An arginine flanked by a methionine and a valine brings a positive charge to the β-strand surface of this target, a DUF306 domain-containing protein from Actinomycetes. The binder is a nanobody that covers these strands and the neighboring loops.

Target sequence: MDSFEGAWGSTEPGEPHLQFAADGTVVGSDGCNRLMRKWTLEDGVIYFHQMVSTMMYCEGVDTWLQAAASARRQGETLQVFGRAGVQIGVLPRSA

Starting nanobody: EVKLVESGGGLVQPGGSLRLSCAASGFLFNFLLSGWYRQTPGKQRDLVADIYKGINPYYGDSVKGRFTISRDNTKNTVYLQMNSLKPEDTAVYYCARFYLSGDDSGLYWGQGTQVTVSS

Here is the predicted structure of the unmutated complex.
């Protein structure tokens, strides 16, 4: 069982979150759209593959999580990176 | 071809109940996330509820405590039990089902079913 399993972020309206499953799937929201992806783990880095999501608009919501390409855990936060390894956000472990 | 068929909509008085069903016909897909969205004229579809792998429900704030989503994998059907209905719940309800299998992924929508809550 990987240390990344479980929930990150917040399910409050407009907040991004991810729920990892051991079978290599992850479901969540970018704060506006529901999304589902595959993930793999290599050398402590999570790589996201494929994405199925709704394509709606939510005024005032920063949907940065849609751009996620990889992530790594740092303590009780998940650092999220876009393409080319640029950090685009963080998700705290869910309470 | 895969088709999603919604049923169970209709006209109901405030405080009433309805149960929506969404069955997948055609070839079976591995639908890992299934749920319901609703739409009023002039607005985009809003998430009502969905259920991940048949066991992890998620609800929009406006329906939490009043609606219950469930899935019967043997019938490849997802249900939305809607209780304590309010006029604000009036909308076209759309089934949405997400699959992710091998290199394929997709989002399928039903044709919609009207729910009208009116005295």
């Amino acid at each position: 069982m990987d240390s990344f399993e479980g929930a990150w972020g917040s399910t409050e309206p407009g907040e991004p979150h991810l729920q990892f499953a051991a079978d290599g799937t992850v479901v969540g929201s970018d704060g506006c759209n529901r999304l589902m992806r595959k993930w793999t783990l290599e050398d402590g880095v999570i790589y996201f593959h494929q994405m199925v999501s709704t394509m709606m608009y939510c005024e005032g919501v920063d949907t940065w999580l849609q751009a996620a390409a990889s992530a790594r855990r740092q303590g009780e936060t998940l650092q999220v990176f876009g393409r080319a390894g640029v950090q685009i956000g963080v998700l705290p472990r869910s309470a | 071809e895969v088709k999603l068929v919604e049923s169970g909509g209709g006209l109901v008085q405030p405080g009433g109940s309805l149960r929506l069903s969404c069955a997948a016909s055609g070839f079976l897909f591995n639908f890992l996330l299934s749920g319901w969205y609703r739409q009023t004229p002039g607005k985009q579809r809003d998430l009502v509820a969905d259920i991940y792998k048949g066991i992890n429900p998620y609800y929009g704030d406006s329906v939490k405590g009043r609606f219950t989503i469930s899935r019967d994998n043997t019938k490849n059907t997802v249900y939305l039990q809607m209780n304590s209905l309010k006029p604000e719940d009036t909308a076209v309800y759309y089934c949405a089902r997400f699959y992710l299998s091998g290199d394929d992924s997709g989002l399928y929508w039903g044709q919609g079913t009207q729910v009208t809550v009116s005295s």

Every structure here is predicted, and every statement about binding is inferred from those models, with nothing measured. Residues are numbered sequentially along each chain, without an antibody numbering scheme, and substitutions are always in the binder.

At the start, that arginine, target Arg34, forms a salt bridge with binder Asp50. CDR1 and CDR2 lie over target Val27, CDR3 reaches from target Met36 to the loop containing Gln50 through Thr54, and the framework meets target Thr54, Met56 and Tyr57. Each candidate is made from, and compared with, the best design so far, called the template.

What happens when CDR3 takes Ser101→Met, Gly102→Arg and Gly106→Asp together? Predicted affinity is far lower. In the template, the backbone of Gly102 hydrogen-bonds to target Lys38 and Gln50, while the other two positions only graze the surface. The candidate has no reliable bound model. Losing two glycines may deny the loop a shape it needs, but no single substitution can be blamed.

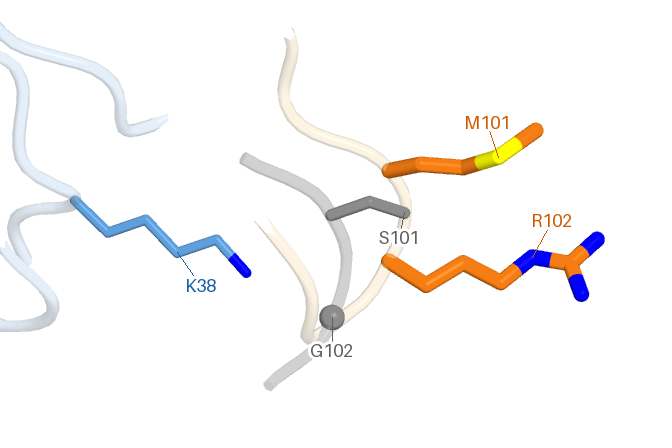
Gly102→Arg and Ser101→Met near target Lys38, with old side chains in gray, new ones in orange and target residues in blue. Dashes in these pictures mark polar contacts in a single prediction; the text follows the consensus of the predictions, so the two can differ.

How does Leu107→Phe fare on its own? It is predicted to diminish binding greatly. Binder Leu107 rests against target Thr54, and with phenylalanine there the nanobody cannot be placed with confidence. Both side chains are hydrophobic, so the likely difficulty is fitting a broad, rigid ring where a smaller branched chain sits.

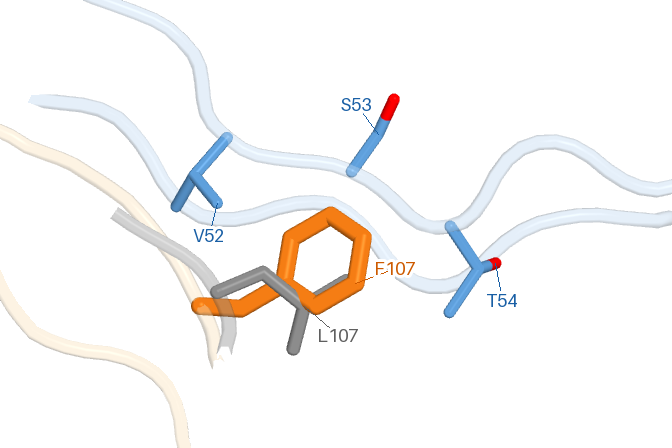
Leu107→Phe beside target Val52, Ser53 and Thr54.

What does Leu33→Val do in CDR1? This candidate comes out far behind in the prediction. Binder Leu33 makes a nonpolar contact with target Val27, and the valine version yields no trustworthy pose. Valine is shorter and branches next to the backbone, so it may fill this space less well.

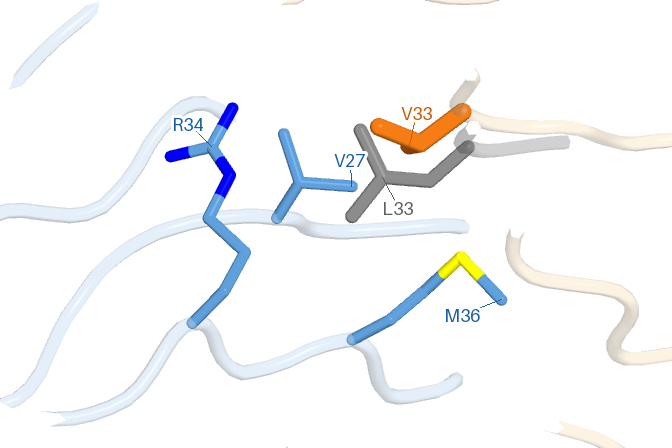
Leu33→Val with target Val27, Arg34 and Met36.

What follows from Tyr52→Asp, Asp104→Leu and Leu107→Tyr? The combination is expected to hurt badly. Binder Tyr52 hydrogen-bonds to target Thr25 and covers Val27, whereas binder Asp104 hardly reaches target Gln50. No dependable complex emerges to show the new contacts. A carboxylate beside a nonpolar patch and another ring at binder position 107 are both plausible liabilities.

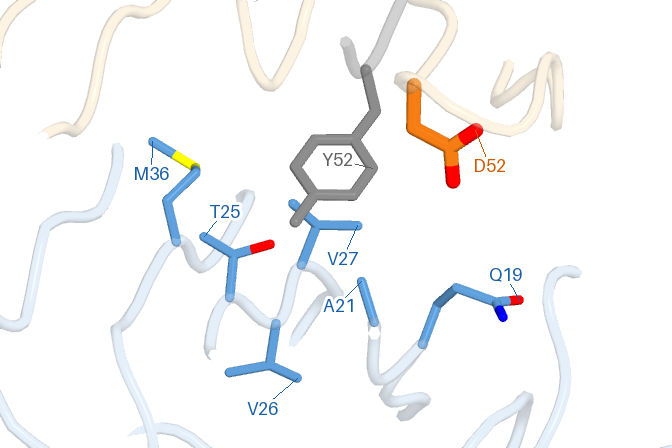
Tyr52→Asp among target Ala21, Thr25, Val27 and Met36.

Where do Tyr52→Leu, Lys53→Ser and Phe98→Met leave the design? Predicted affinity is higher, and this candidate becomes the template. Leu52 touches target Thr25 without the former hydrogen bond, Ser53 gives up a salt bridge to target Asp23, and Met98 meets the same target residues as the phenylalanine: Arg34, Met36, Val52 and Ser53.

Elsewhere, binder Leu33, Leu47 and Ile55 gain packing against target Met36, Arg34 and Gln19, respectively, while binder Gly102 loses its bond to target Lys38. The broader packing may outweigh the lost polar contacts, though the credit belongs to the three substitutions as a group.

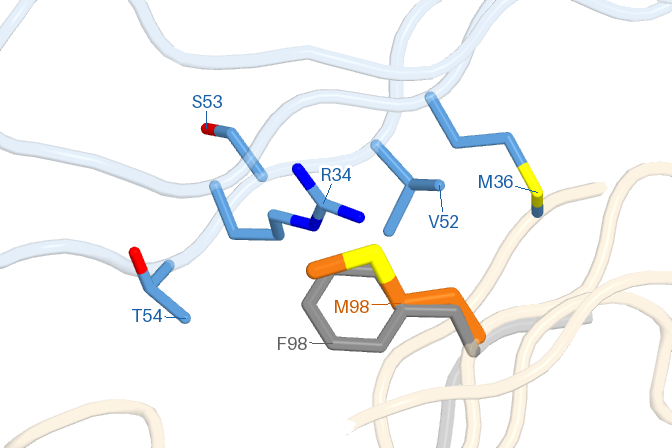
Phe98→Met with target Arg34, Met36, Val52 and Ser53.

Do Gly54→Asp and Pro57→Thr in CDR2 make a difference? They are predicted to diminish binding. Gly54 only brushes target Ala21, and neither Pro57 nor the two new residues hold a lasting contact. Their neighbors suffer, however: binder Ile55 leaves target Gln19 and Ala21, and binder Tyr58 leaves target Arg34. Glycine and proline strongly influence backbone shape, so replacing them may shift the loop.

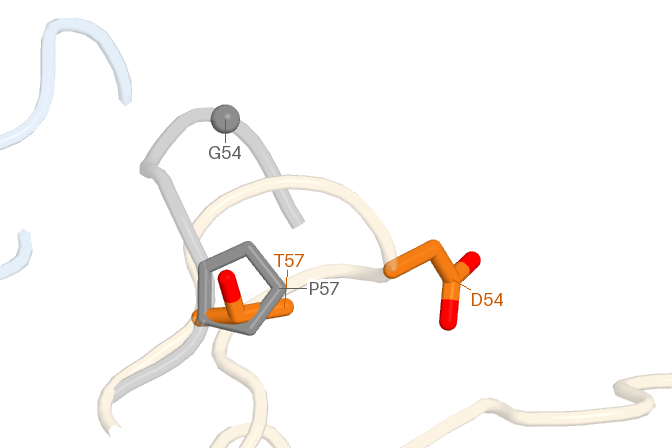
Gly54→Asp and Pro57→Thr, with the old binder laid onto the new pose and no target residue near enough to draw.

How does Leu33→Val behave in the current template? Predicted affinity is again much lower. This time there is a pose to inspect, in which valine keeps target Val27 but trades Met36 for Arg34. Binder Leu52 moves from target Thr25 to Arg34, binder Leu47 loses that arginine, and binder Tyr37 slides from target Thr54 to Met56. Leucine's extra reach appears to help seat the wider interface.

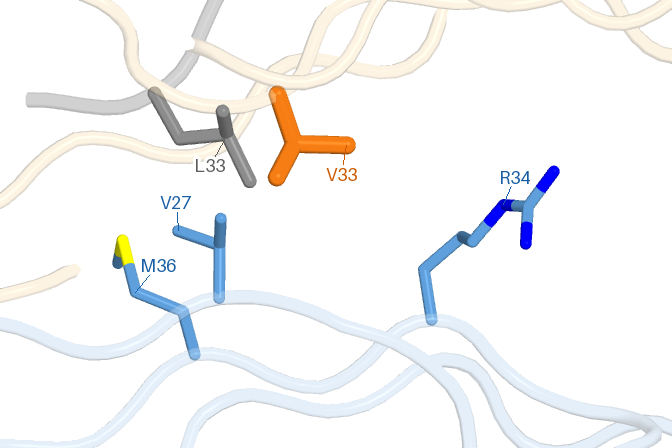
Leu33→Val next to target Val27, Arg34 and Met36.

What is the effect of Asn56→Pro in CDR2? It is expected to help, and the proline is carried forward. Asn56 only skims target Gln19, and Pro56 has no consistent partner. Binder Gln44 gains packing on target Tyr57, while binder Tyr58 loses its contact with target Arg34. These contacts do not readily explain the gain; proline may steady the loop by restricting its backbone.

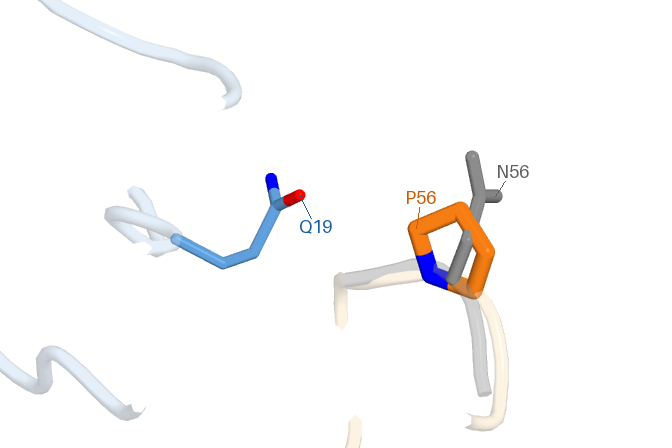
Asn56→Pro near target Gln19.

What if Met98→Phe restores the starting residue in CDR3? Predicted affinity is about the same, so the template keeps methionine. Either side chain lies against target Arg34, Met36, Val52 and Ser53, suggesting that this patch accepts a large hydrophobic group with or without a ring. It also hints that Phe98→Met was not the main source of the earlier gain.

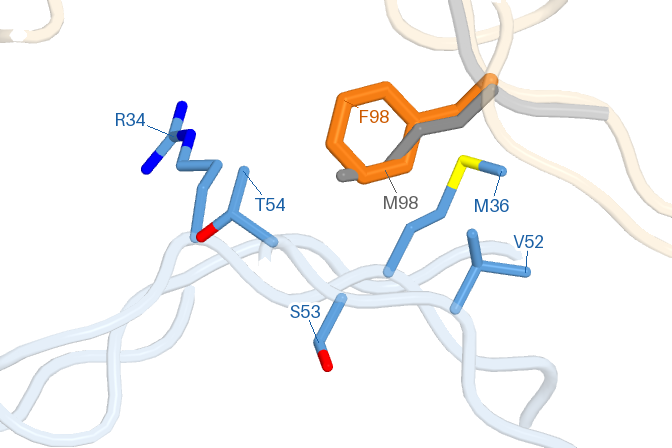
Met98→Phe facing target Arg34, Met36, Val52 and Ser53.

How does the pair Leu52→Tyr and Leu107→Ile compare? It comes out ahead in the prediction, and both substitutions enter the template. Where Leu52 touches target Thr25 and Val27, Tyr52 also reaches Ala21, Asp23 and Met36, with hydrogen bonds to Asp23 and Thr25. A ring tipped with a hydroxyl suits such a mix of nonpolar and polar partners. Ile107 keeps target Thr54 and adds Val52.

Binder Ile55, Tyr58 and Leu100 pick up target Val27, Arg34 and Met51, respectively, although binder Leu32 loses target Met36. Both substituted positions broaden their contacts, and their contributions cannot be separated.

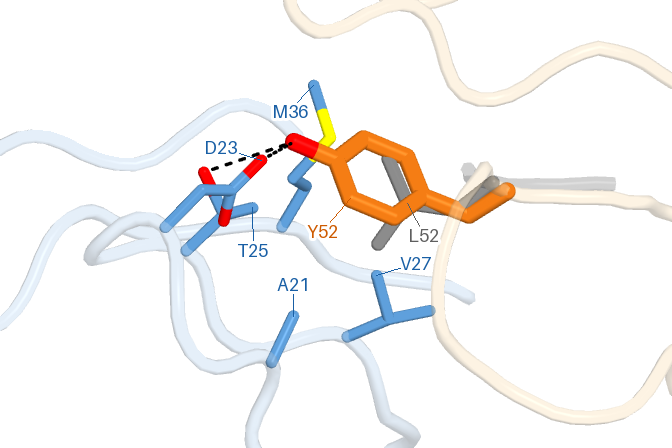
Leu52→Tyr among target Ala21, Asp23, Thr25, Val27 and Met36.

What comes of Phe31→Arg, Pro56→Leu and Met98→Asp? Together they are predicted to diminish binding severely. In the template, Phe31 lies against target Asp23, Pro56 grazes target Gln19, and Met98 covers target Arg34, Val52 and Ser53. The candidate's placement is uncertain. Although aspartate could in principle pair with the arginine, burying its charge and losing methionine's packing may cost more. The other two substitutions may contribute as well.

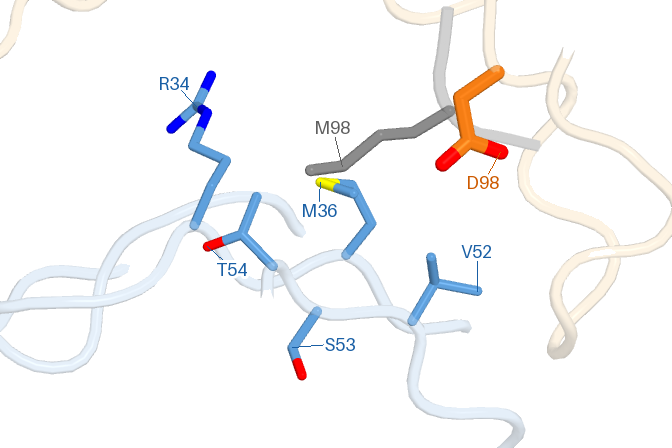
Met98→Asp with target Arg34, Met36, Val52 and Ser53.

And Tyr52→Trp with Asp104→Ser and Ile107→Glu? Predicted affinity is far lower, with no convincing bound arrangement. Tryptophan is bulkier than tyrosine and lacks its hydroxyl, which could cost the hydrogen bonds to target Asp23 and Thr25. Glutamate brings a charge to where Ile107 meets target Val52 and Thr54. Either seems a likelier cause than the change at Asp104, which scarcely contacts the target.

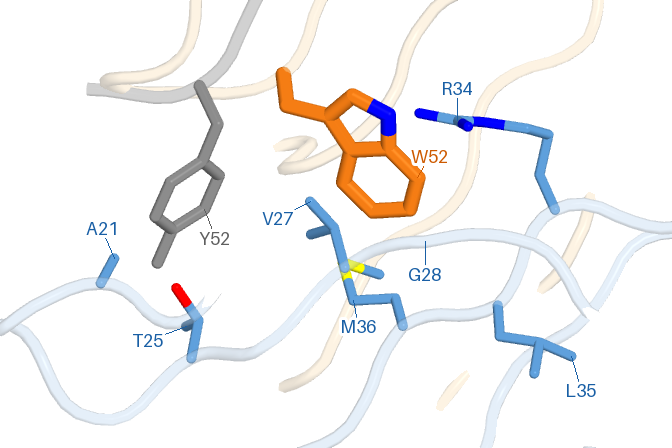
Tyr52→Trp near target Ala21, Thr25, Val27, Arg34 and Met36.

Which way do Tyr52→Ile and Gly102→Ala move the design? It falls far behind in the prediction. The model settles on no clear pose, but isoleucine cannot supply tyrosine's side-chain hydrogen bonds, and alanine may strain the backbone through which Gly102 bonds to target Gln50. Leucine serves at position 52 in earlier templates, so the missing hydroxyl is probably not the whole explanation.

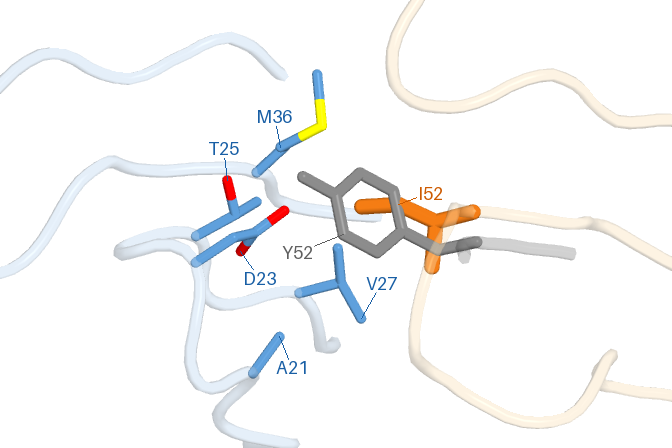
Tyr52→Ile with target Asp23, Thr25, Val27 and Met36.

What is the result of Leu33→Glu, Pro56→Lys and Leu100→Trp? This set is expected to hurt greatly, and its contacts cannot be modelled reliably. Leu33 sits on target Val27 and Met36, an unpromising place for a charge. Leu100 nestles among target Met36, Arg37, Lys38, Gln50, Met51 and Val52, where tryptophan may be too large. The favorable proline is also gone, leaving three possible causes.

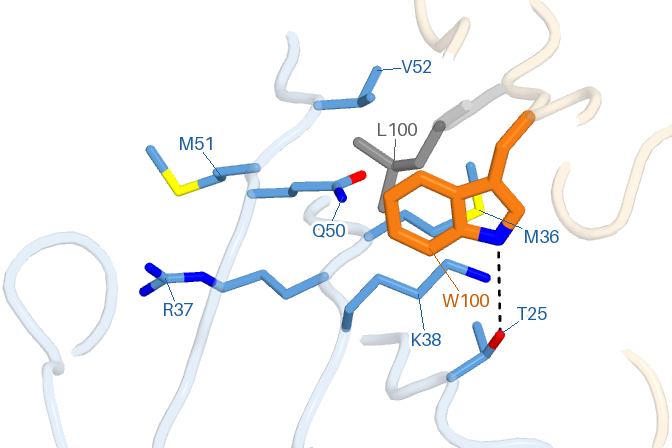
Leu100→Trp among target Met36, Arg37, Lys38, Gln50, Met51 and Val52.

How does Leu33→Met perform alone? Predicted affinity is lower. Methionine still touches target Val27 and Met36. Binder Phe31 gains target Lys38 and binder Tyr58 gains target His17, while binder Leu100 loses target Met51. That exchange offers no clear explanation, but leucine's branched shape may fit more snugly than a flexible, unbranched chain.

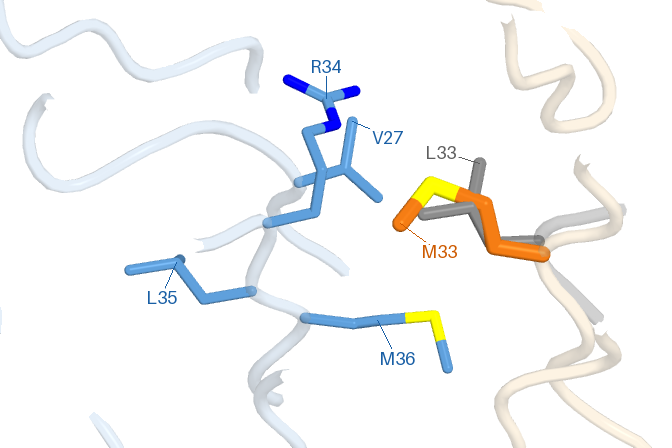
Leu33→Met beside target Val27, Arg34 and Met36.

What about three aromatic residues changed at once, through Phe31→Ile, Tyr58→His and Tyr99→Val? The candidate comes out roughly level in the prediction, and the template stays. His58 keeps tyrosine's contacts with target Thr11 and Arg34, and position 99 remains marginal. Ile31 no longer rests on target Asp23, and binder Leu100 and Gly102 both let go of target Gln50. Those contacts seem dispensable here, unless opposing effects cancel.

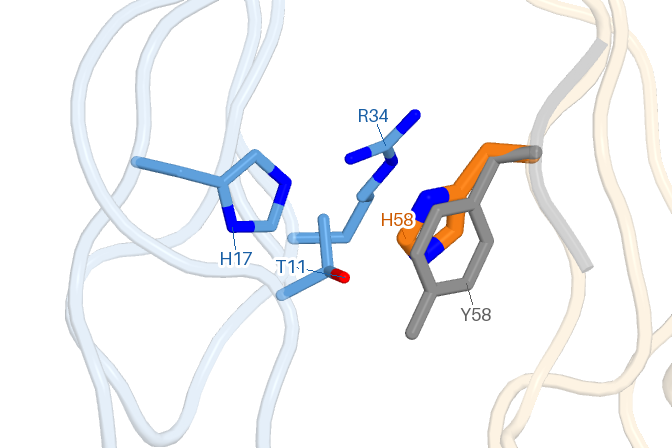
Tyr58→His with target Thr11, His17 and Arg34.

How do Ile55→Leu, Asp104→Lys and Ile107→Val play out? They are expected to hurt. Leu55 retains target Gln19 and Ala21 but misses Val27. The shorter Val107 loses target Thr54 and only skims Val52 and Ser53, and Lys104 finds no stable partner. Binder Ser105 gains target Val52 as binder Leu100 loses target Met51. Looser packing at the two former isoleucines is a reasonable inference.

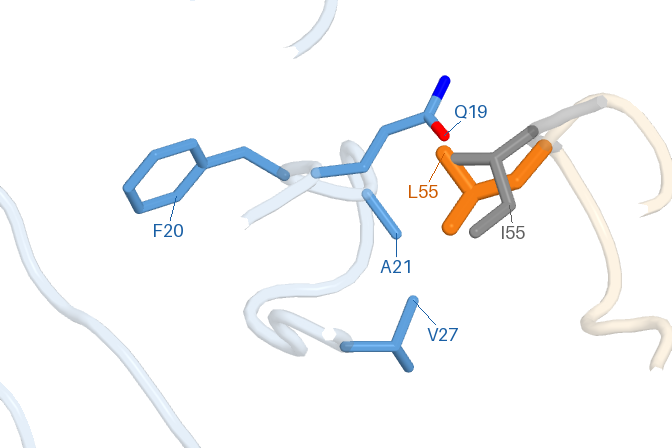
Ile55→Leu near target Gln19, Ala21 and Val27.

What happens when Phe31→Ile is paired with Ile55→Gly? Predicted affinity is much lower. Neither new residue stays in touch with the target, so position 55 abandons target Gln19, Ala21 and Val27. Binder Gln44, Tyr52 and Leu100 also lose some packing, though binder Tyr58 gains target His17. Since Phe31→Ile also appears in a level candidate, suspicion falls mainly on the glycine.

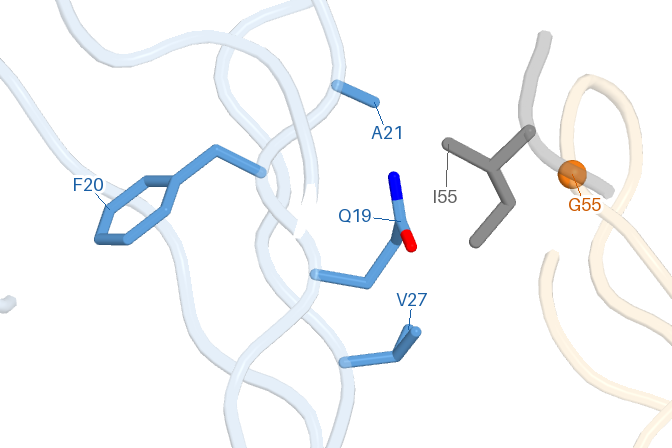
Ile55→Gly with target Gln19, Ala21 and Val27.

What does Ile55→Tyr do by itself? It is predicted to diminish binding sharply. Isoleucine fits against target Gln19, Ala21 and Val27, whereas the tyrosine candidate has no credible docked structure. The long ring may crowd this patch, which, given the leucine and glycine candidates, seems sensitive to both size and shape.

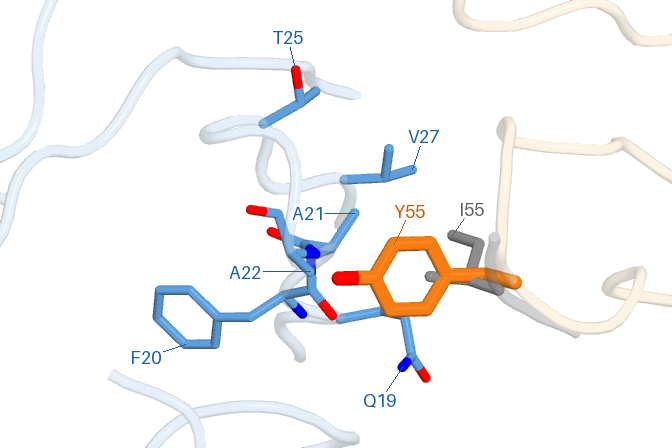
Ile55→Tyr laid onto the earlier design's pose, with target Gln19, Ala21, Thr25 and Val27.

The best design overall is the template formed by Leu52→Tyr and Leu107→Ile. It differs from the start by Lys53→Ser, Asn56→Pro, Phe98→Met and Leu107→Ile, with position 52 back at tyrosine. Its predicted affinity is far higher than the start's, and its interface is modelled with confidence.

Final nanobody: EVKLVESGGGLVQPGGSLRLSCAASGFLFNFLLSGWYRQTPGKQRDLVADIYSGIPPYYGDSVKGRFTISRDNTKNTVYLQMNSLKPEDTAVYYCARMYLSGDDSGIYWGQGTQVTVSS

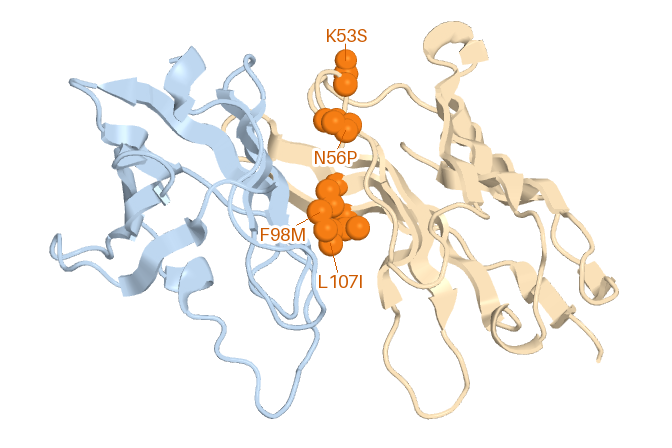
The whole final complex, with the target in pale blue, the binder in pale orange and side chains that differ from the start as orange spheres.

For this target, the predictions favor closely fitted hydrophobic side chains around a few polar anchors. Over the target strands bearing Val27 and Met36, they prefer binder Leu33 and Ile55, alongside Tyr52 with its hydrogen bonds to target Asp23 and Thr25. Along the target loop from Gln50 to Thr54, the favored binder has methionine or phenylalanine at 98, leucine at 100, glycine at 102 and a mid-sized branched residue such as isoleucine at 107. Proline is favored at binder position 56, perhaps for loop shape. Binder Asp50 pairs with target Arg34, and framework Tyr37, Gln44 and Leu47 extend the interface, although no candidate tests these four.

The clearest things to avoid are valine or methionine at binder position 33, tyrosine at 55 and phenylalanine at 107. With less certainty, because the substitutions come in groups, the predictions also disfavor charges at 33, 52, 98 and 107, tryptophan at 52 or 100, removing the side chain at 55, and replacing the glycines of CDR2 and CDR3.